# Refining an antibody Fv against a bacterial DUF4170 protein

The target was a bacterial DUF4170 domain-containing protein, possibly a single domain of it: MTRYWVVGGEYQDTQFDQPAPGTAVRRFGPYDSREDAKAKWQELAWSTVDNAHARFRIEAEKDQSPQSFWVVGGSYRDTSFREPASGKEQWFGPFESYDEAKAEWQKRAWATVDDAMSRFRIEILNGTERPKGA

The starting Fv had these sequences: VH: QVQLQQSGAELMKPGASVKISCKSTGYTSSYDTIEWIKQRPGHGLEWIGEIIPAFSFANYNEKFKGKATFTADTSSNTAYMQLSSLTFEDSAVYYCARVGQTRTPGLMDYWGQGTSVTVSS VL: DIVMTQSPSSLSASLGGRVTITCKASQDIERYLGWYQHRPGKGPRLLIHYGSRLHPGIPSRFSGGGSGRDYSFNISNLEPEDIATYYCLQVNKGNTFGGGTKLEIK

The predicted pose of the binder on its target:
Amino acid sequence: MTRYWVVGGEYQDTQFDQPAPGTAVRRFGPYDSREDAKAKWQELAWSTVDNAHARFRIEAEKDQSPQSFWVVGGSYRDTSFREPASGKEQWFGPFESYDEAKAEWQKRAWATVDDAMSRFRIEILNGTERPKGA
Amino acid sequence: QVQLQQSGAELMKPGASVKISCKSTGYTSSYDTIEWIKQRPGHGLEWIGEIIPAFSFANYNEKFKGKATFTADTSSNTAYMQLSSLTFEDSAVYYCARVGQTRTPGLMDYWGQGTSVTVSS
Amino acid sequence: DIVMTQSPSSLSASLGGRVTITCKASQDIERYLGWYQHRPGKGPRLLIHYGSRLHPGIPSRFSGGGSGRDYSFNISNLEPEDIATYYCLQVNKGNTFGGGTKLEIK
Repeated sequence: MTRYWVVGGEYQDTQFDQPAPGTAVRRFGPYDSREDAKAKWQELAWSTVDNAHARFRIEAEKDQSPQSFWVVGGSYRDTSFREPASGKEQWFGPFESYDEAKAEWQKRAWATVDDAMSRFRIEILNGTERPKGA
Repeated sequence: QVQLQQSGAELMKPGASVKISCKSTGYTSSYDTIEWIKQRPGHGLEWIGEIIPAFSFANYNEKFKGKATFTADTSSNTAYMQLSSLTFEDSAVYYCARVGQTRTPGLMDYWGQGTSVTVSS
Repeated sequence: DIVMTQSPSSLSASLGGRVTITCKASQDIERYLGWYQHRPGKGPRLLIHYGSRLHPGIPSRFSGGGSGRDYSFNISNLEPEDIATYYCLQVNKGNTFGGGTKLEIK
């Protein structure tokens, strides 16, 4: 599936190769269609129409690597779910499909439903990315 | 407290496209799945599909592939559904809902108010 | 795909009475099922989750039960506010709503 981004910002001059001092290139998205990315591009173009140093473009994202799906979480120190109780989050997987990961997520979420400090989420990694602590 | 605010009613012509928004406020996360549901007049609720905003990962009911497209803007906590090539059968109230993660895993615990789409020539 | 067959499609009962609504799944859904109330002009409201657990803030006159493929939902001591359409939702594999049950109170 091709995803799209709107990329740009304010540049140092009208050659549009270096960001203005104190700024960085901005990225908006991803969008699942070129039409949605174009709508955002038009919004940004109009909001900066009076700035000759502002420029945005649409980039198609190439997804050349297979995705892997993971169930991530466990027990946390409190209900902010930021600090794992054991020092690291648990990673279960990889799963080749979303359906397999969701089934695992559902099982674990319900197994811990009475523990207010437990939470699980689905993580999606691209290519050969390795989960931290797996 | 979680709230989902949907965009207003739409009157559309056949063949057009429409984009419905669903803004989340309160305790929200881009990892929270957003569900989309259709209800035609005189009909029950029908699941369209879902999106995980953090990854822009959409999962569609096969019946709605090619009809519905989901996107999200995590910076504004807003999910979108676009319906393409509108027909009279697309006239319905459309809901967004959030999936519960801790107390009601997998179930839709908070719902938007609904967006009416009417397709008329 | 999991099919949910909800019965009955409509029913009428007296104030203070009791009603039962059933959902049958085409396969075992492991109690990953909720019951929803949908009043006209409002978004649906979750009443029961995991087949039988009462959602916080929901009166105890609402109850649910069952396992495997067969699930039931009960309302006792019917009140005027209970006029609504009720739906089951399975979330074990994909998401599938039952056909709904329109409740009228005489």

Binder residues are marked HC (heavy chain) or LC (light chain) and numbered sequentially along each chain, not by an antibody scheme. Unmarked residues belong to the target. All structures and binding outcomes here were computed, not measured.

The site spanned a helical face bearing Y98, K102, W105, Q106 and W110, a strand bearing R121, E123 and I124, and loop residues including F81, D114 and R119. Each candidate was built from, and compared with, the incumbent, meaning the best design so far.

## 1. HC F55H and T104S

HC F55, in CDR-H2, lay against E123 and I124, while HC T104, in CDR-H3, grazed W110. Probably, the pair left the binder holding the target more tightly, and it became the incumbent.

Histidine preserved the packing and added hydrogen bonds to E123 and the I124 backbone. A polar ring plausibly suited this strand, although the serine, still peripheral, was not tested separately.

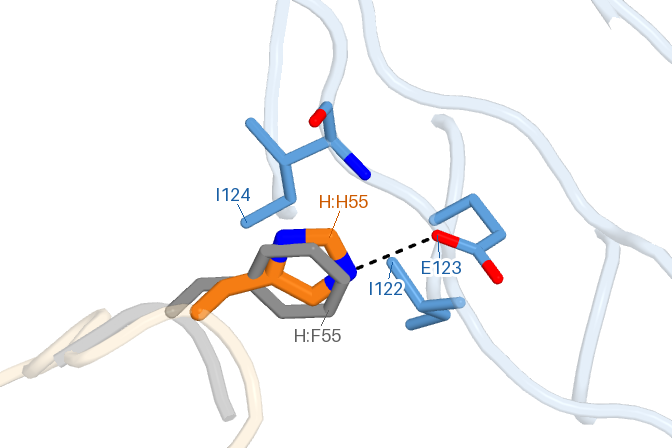
HC F55H beside I122, E123 and I124, with the old side chain gray, the new one orange and target residues blue. Only one of the repeated predictions is pictured each time, with dashes for its possible hydrogen bonds; a bond that most other predictions lack is treated as absent in the text.

## 2. HC Y31W and R103Q

HC Y31, in CDR-H1, rested on R121 and E123 and hydrogen-bonded to the latter. HC R103, in CDR-H3, brushed W110 and V113. The substitutions appeared detrimental to predicted binding and were dropped.

Tryptophan kept the packing but not the hydrogen bond, suggesting that the tyrosine hydroxyl mattered. The glutamine stayed marginal.

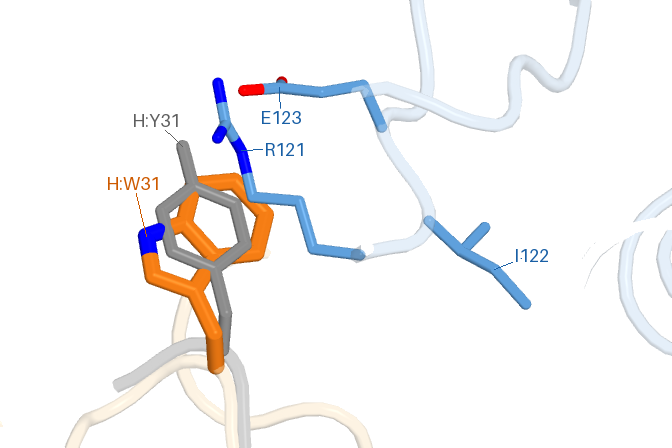
HC Y31W near R121, I122 and E123.

## 3. HC R103E, HC L107F and LC R31K

HC R103 only skimmed the target, and neither HC L107 (CDR-H3) nor LC R31 (CDR-L1) touched it consistently. This candidate was expected to bind more avidly than the incumbent and replaced it.

The phenylalanine reached W110, while the other substitutions added no contacts. Aromatic packing was a likely contributor, though the charge reversal could also have helped.

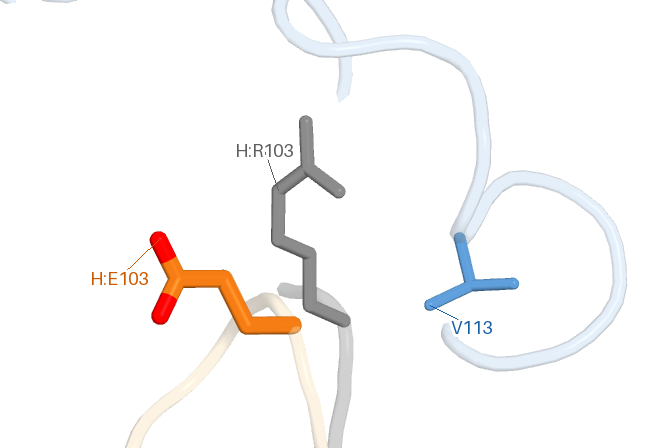
HC R103E near V113.

## 4. HC Y31R and F107V

HC Y31 packed along R121 and E123, and HC F107 met W110. In the model, these substitutions loosened binding, so the incumbent stayed.

Arginine formed a salt bridge with E123 but brought positive charge close to R121. Valine fell short of W110. Repulsion, lost packing or both could explain the decline.

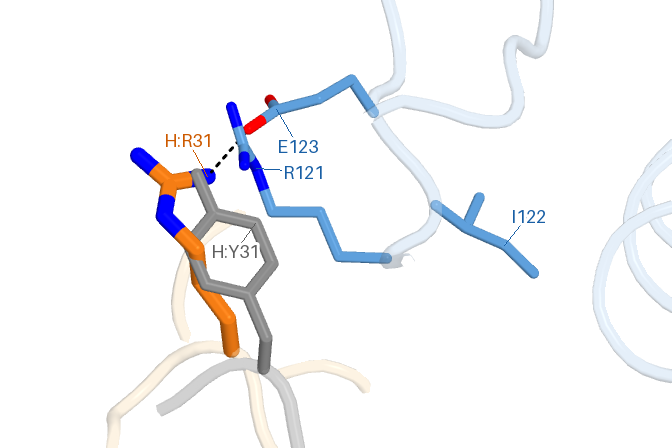
HC Y31R beside R121, I122 and E123.

## 5. HC S29D

HC S29, in CDR-H1, had no stable partner on the target. Aspartate appeared beneficial to predicted binding and was carried forward.

It formed a salt bridge with R119. Because this substitution came alone, the gain belonged to it, most likely through that charge pairing.

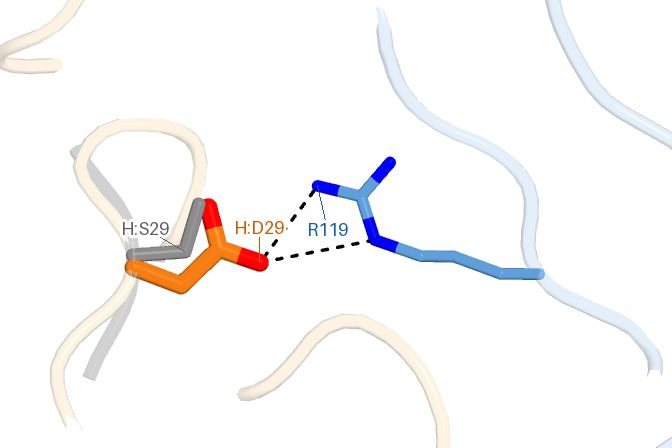
HC S29D with R119.

## 6. HC Q101I and LC N92Y

HC Q101, in CDR-H3, leaned on R119, and LC N92, in CDR-L3, grazed Q106. The candidate was expected to bind less avidly than the incumbent and was set aside.

Isoleucine added packing on W105, and tyrosine remained at the margin. These contacts did not explain the loss.

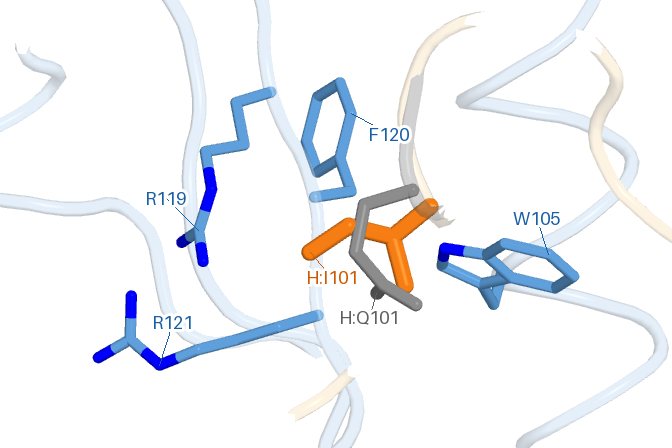
HC Q101I near W105, R119, F120 and R121, with the old binder superimposed on the new pose.

## 7. HC P105V

HC P105, in CDR-H3, nestled against W105, A109 and W110, and its backbone hydrogen-bonded to W110. Valine probably left the binder gripping less tightly, so proline stayed.

The contacts all survived and offered no explanation. Proline restricts backbone rotation, so it may have held the loop in a favorable shape.

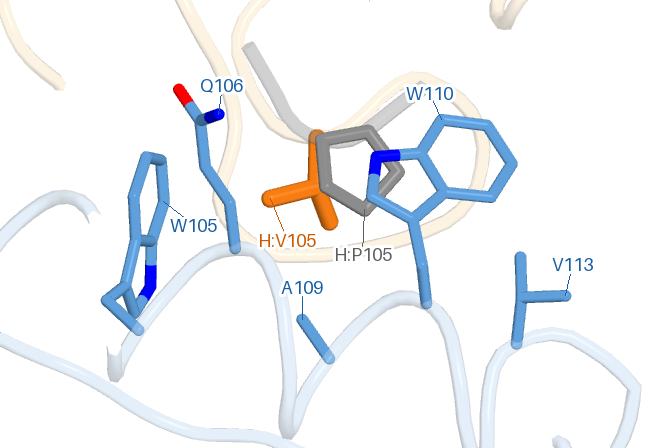
HC P105V among W105, Q106, A109, W110 and V113.

## 8. HC P105R, HC G106S and LC H49A

HC P105 sat against the helix, neighboring HC G106 brushed W105 and Q106, and framework residue LC H49 touched W110. The combination appeared harmful to modelled binding and was rejected.

Arginine hydrogen-bonded to the backbone of A109, T112 and V113, serine bonded to Q106 and W110, and alanine still touched W110. However, the proline's W105 packing and backbone bond disappeared, and HC T102 left F81 and R119. The new bonds apparently did not compensate for the rearranged loop.

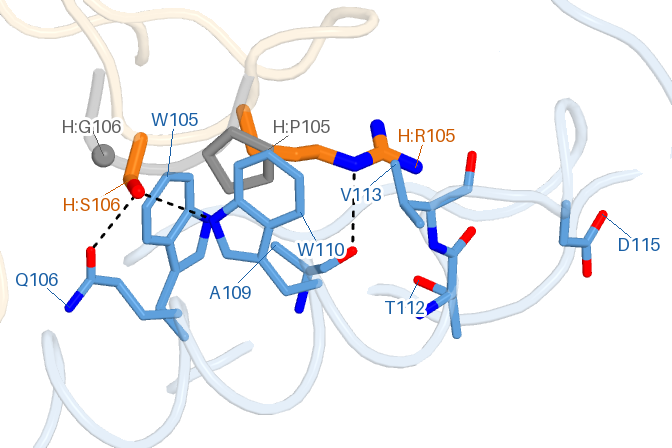
HC P105R and G106S near W105, Q106, A109, W110, T112 and V113.

## 9. HC D29S, H55Y and F107A

HC D29 paired with R119, HC H55 bonded to E123 and I124, and HC F107 packed on W110. This candidate was expected to bind far less avidly than the incumbent and was discarded.

The salt bridge and the phenylalanine's packing vanished. Tyrosine still bonded to E123 but missed the I124 backbone, and HC Y31 and T102 lost interactions too. The damage was probably cumulative.

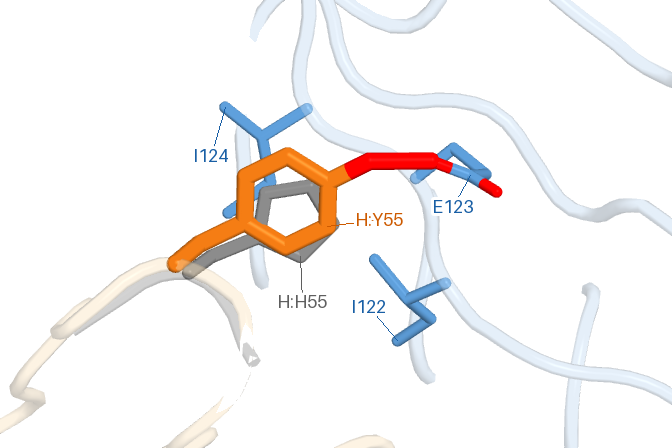
HC H55Y beside I122, E123 and I124.

## 10. HC F57I, LC Y50M and LC R53L

HC F57, in CDR-H2, lay against F69, Y98 and I124. In CDR-L2, LC Y50 and R53 touched W110, and the arginine also paired with D114. The substitutions probably left binding much weaker, and none was kept.

Isoleucine no longer reached F69, leucine lost contact, and HC H55 slipped off I124. Methionine still met W110. Hydrophobicity alone seemed a poor replacement for ring shape and charge.

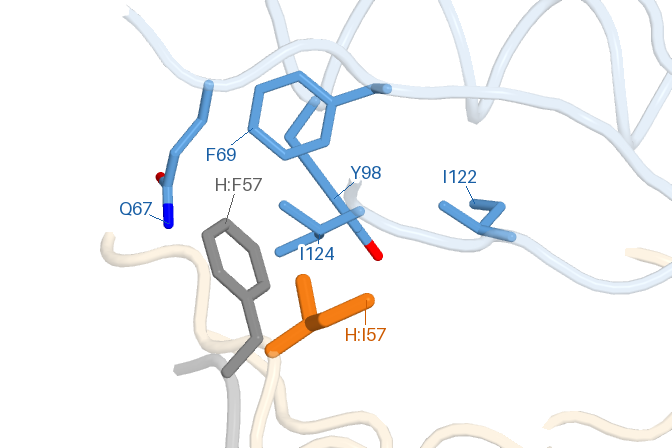
HC F57I near F69, Y98, I122 and I124.

## 11. HC T102H, HC E103D and LC Y32K

In CDR-H3, HC T102 packed on F81 and R119, and HC E103 grazed V113. LC Y32, in CDR-L1, covered Q106 and W110. The changes appeared strongly detrimental to predicted binding and were abandoned.

Histidine hydrogen-bonded to R119, and aspartate stayed peripheral. Lysine lost W110, as did HC F107, and the LC V91 backbone bond to Q106 broke. Uncovering the tryptophan may have outweighed the gains elsewhere.

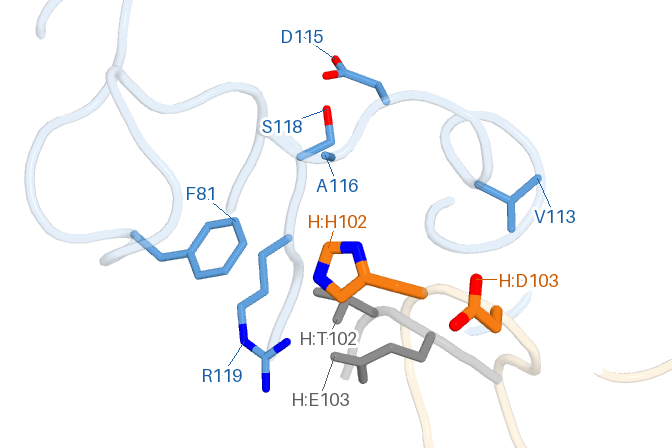
HC T102H and E103D near F81, V113, A116 and R119.

## 12. HC H55Y, F57W and G106Y

HC H55 and F57 flanked I124, while HC G106 skimmed W105 and Q106. The candidate was expected to bind far less avidly, so the incumbent stood.

No reliable binding geometry emerged, leaving the new contacts unknown. Every substitution added bulk, so crowding was possible but unproven.

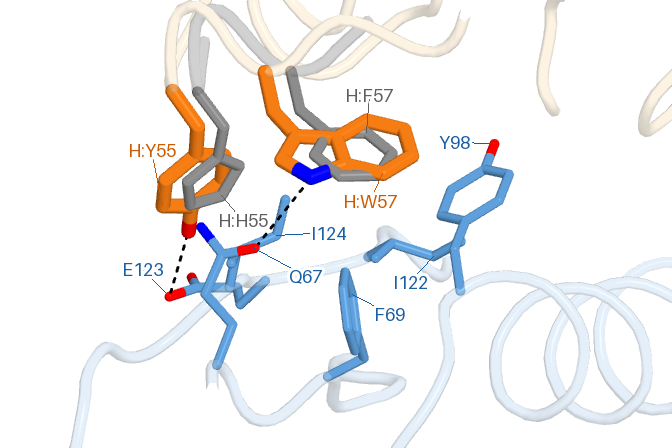
HC F57W and H55Y near F69, Y98, E123 and I124.

## 13. HC T28V

HC T28, in CDR-H1, made no lasting contact. Valine probably left binding about as tight as before, and it was not adopted.

It did not engage the target either, which likely explained the indifference.

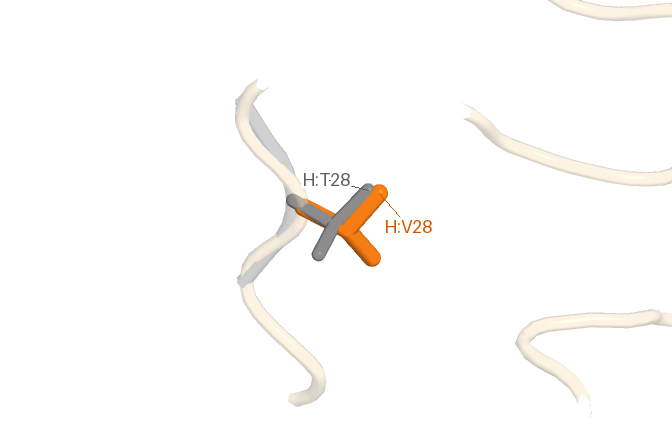
HC T28V, with no target residue close enough to draw.

## 14. HC V99A, HC Q101M and LC V91I

In CDR-H3, HC V99 brushed W105 and HC Q101 rested on R119. LC V91, in CDR-L3, bonded to Q106 through its backbone. The set appeared beneficial to computed binding and became the incumbent.

Methionine spanned W105, R119 and R121, alanine withdrew from the target, and isoleucine retained the backbone bond. HC P105 also gained V113. Flexible methionine may have fitted better than the branched HC I101 tried earlier, though neither was tested alone.

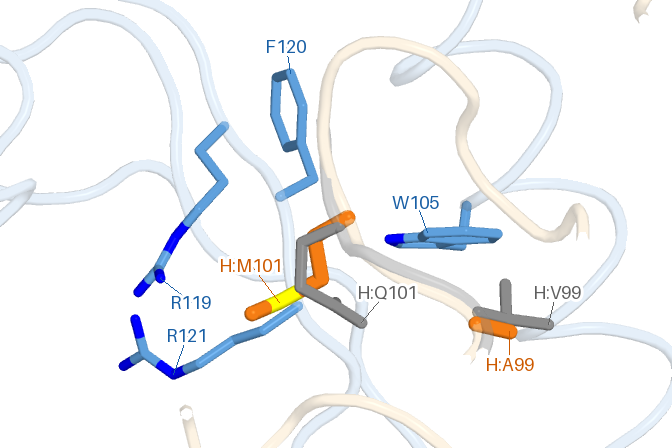
HC Q101M and V99A near W105, R119, F120 and R121.

## 15. HC Y31L, E103D and P105M

HC Y31 held R121 and E123, HC E103 grazed W110 and V113, and HC P105 packed on both of those plus W105 and A109. This candidate was expected to bind much less avidly than the incumbent and was dropped.

Leucine lost E123, aspartate lost contact, and methionine gave up W105 and the backbone bond to W110. HC E50 also lost its bonds to Y98 and K102, suggesting widespread disruption.

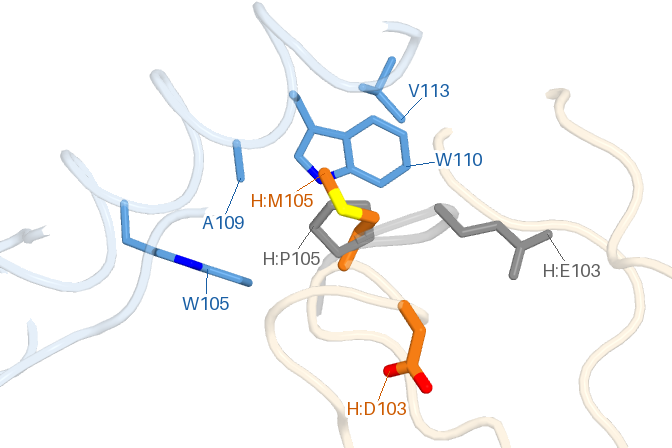
HC P105M and E103D near W105, A109, W110 and V113.

## 16. HC P105A

HC P105 touched W105, A109, W110 and V113. Alanine probably left the binder holding far less tightly, and proline was retained.

The backbone bond survived, but packing shrank to W110 alone. Together with the valine result, this suggested that proline supplied both surface coverage and loop shape.

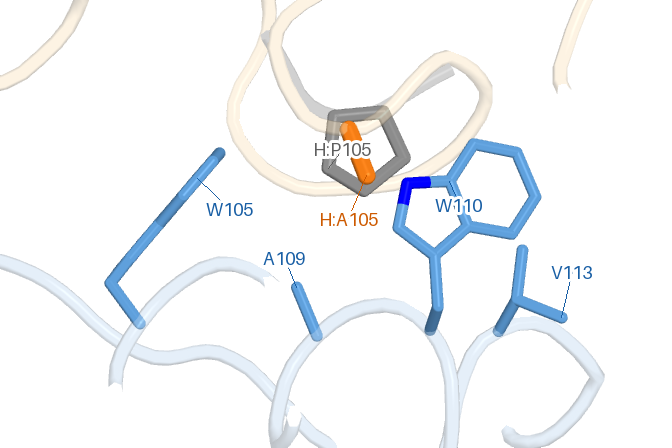
HC P105A beside W105, A109, W110 and V113.

## The final design

Candidate 14 was the overall best, with a confidently modelled interface and far stronger predicted binding than the start. It carried HC S29D, F55H, V99A, Q101M, R103E, T104S and L107F, plus LC R31K and V91I.

Its sequences were: VH: QVQLQQSGAELMKPGASVKISCKSTGYTDSYDTIEWIKQRPGHGLEWIGEIIPAHSFANYNEKFKGKATFTADTSSNTAYMQLSSLTFEDSAVYYCARAGMTESPGFMDYWGQGTSVTVSS VL: DIVMTQSPSSLSASLGGRVTITCKASQDIEKYLGWYQHRPGKGPRLLIHYGSRLHPGIPSRFSGGGSGRDYSFNISNLEPEDIATYYCLQINKGNTFGGGTKLEIK

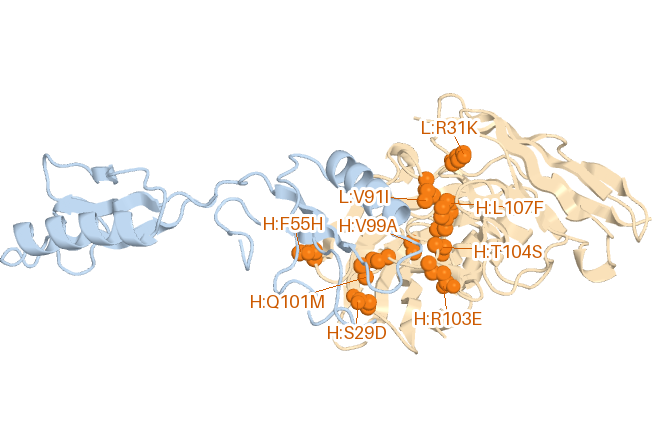
The final complex, with the target pale blue, the binder pale orange and side chains that differ from the start as orange spheres.

## What this target wants

The predictions favored proline at HC 105 against the helix, with aromatic HC F107, LC Y32 and LC Y50 around W110. They favored rings capable of hydrogen bonding along the E123 strand, namely HC Y31 and H55, along with HC F57 against F69, Y98 and I124 and flexible HC M101 between W105 and the nearby arginines. Complementary charges completed the interface: HC D29 with R119, HC E50 with K102, and LC R53 with D114.

The predictions argued most directly against replacing HC P105. Evidence from combined substitutions also discouraged uncovering W110, removing salt bridges, placing positive charge beside R121, and enlarging several interface residues at once. Extra contacts alone did not guarantee better predicted binding.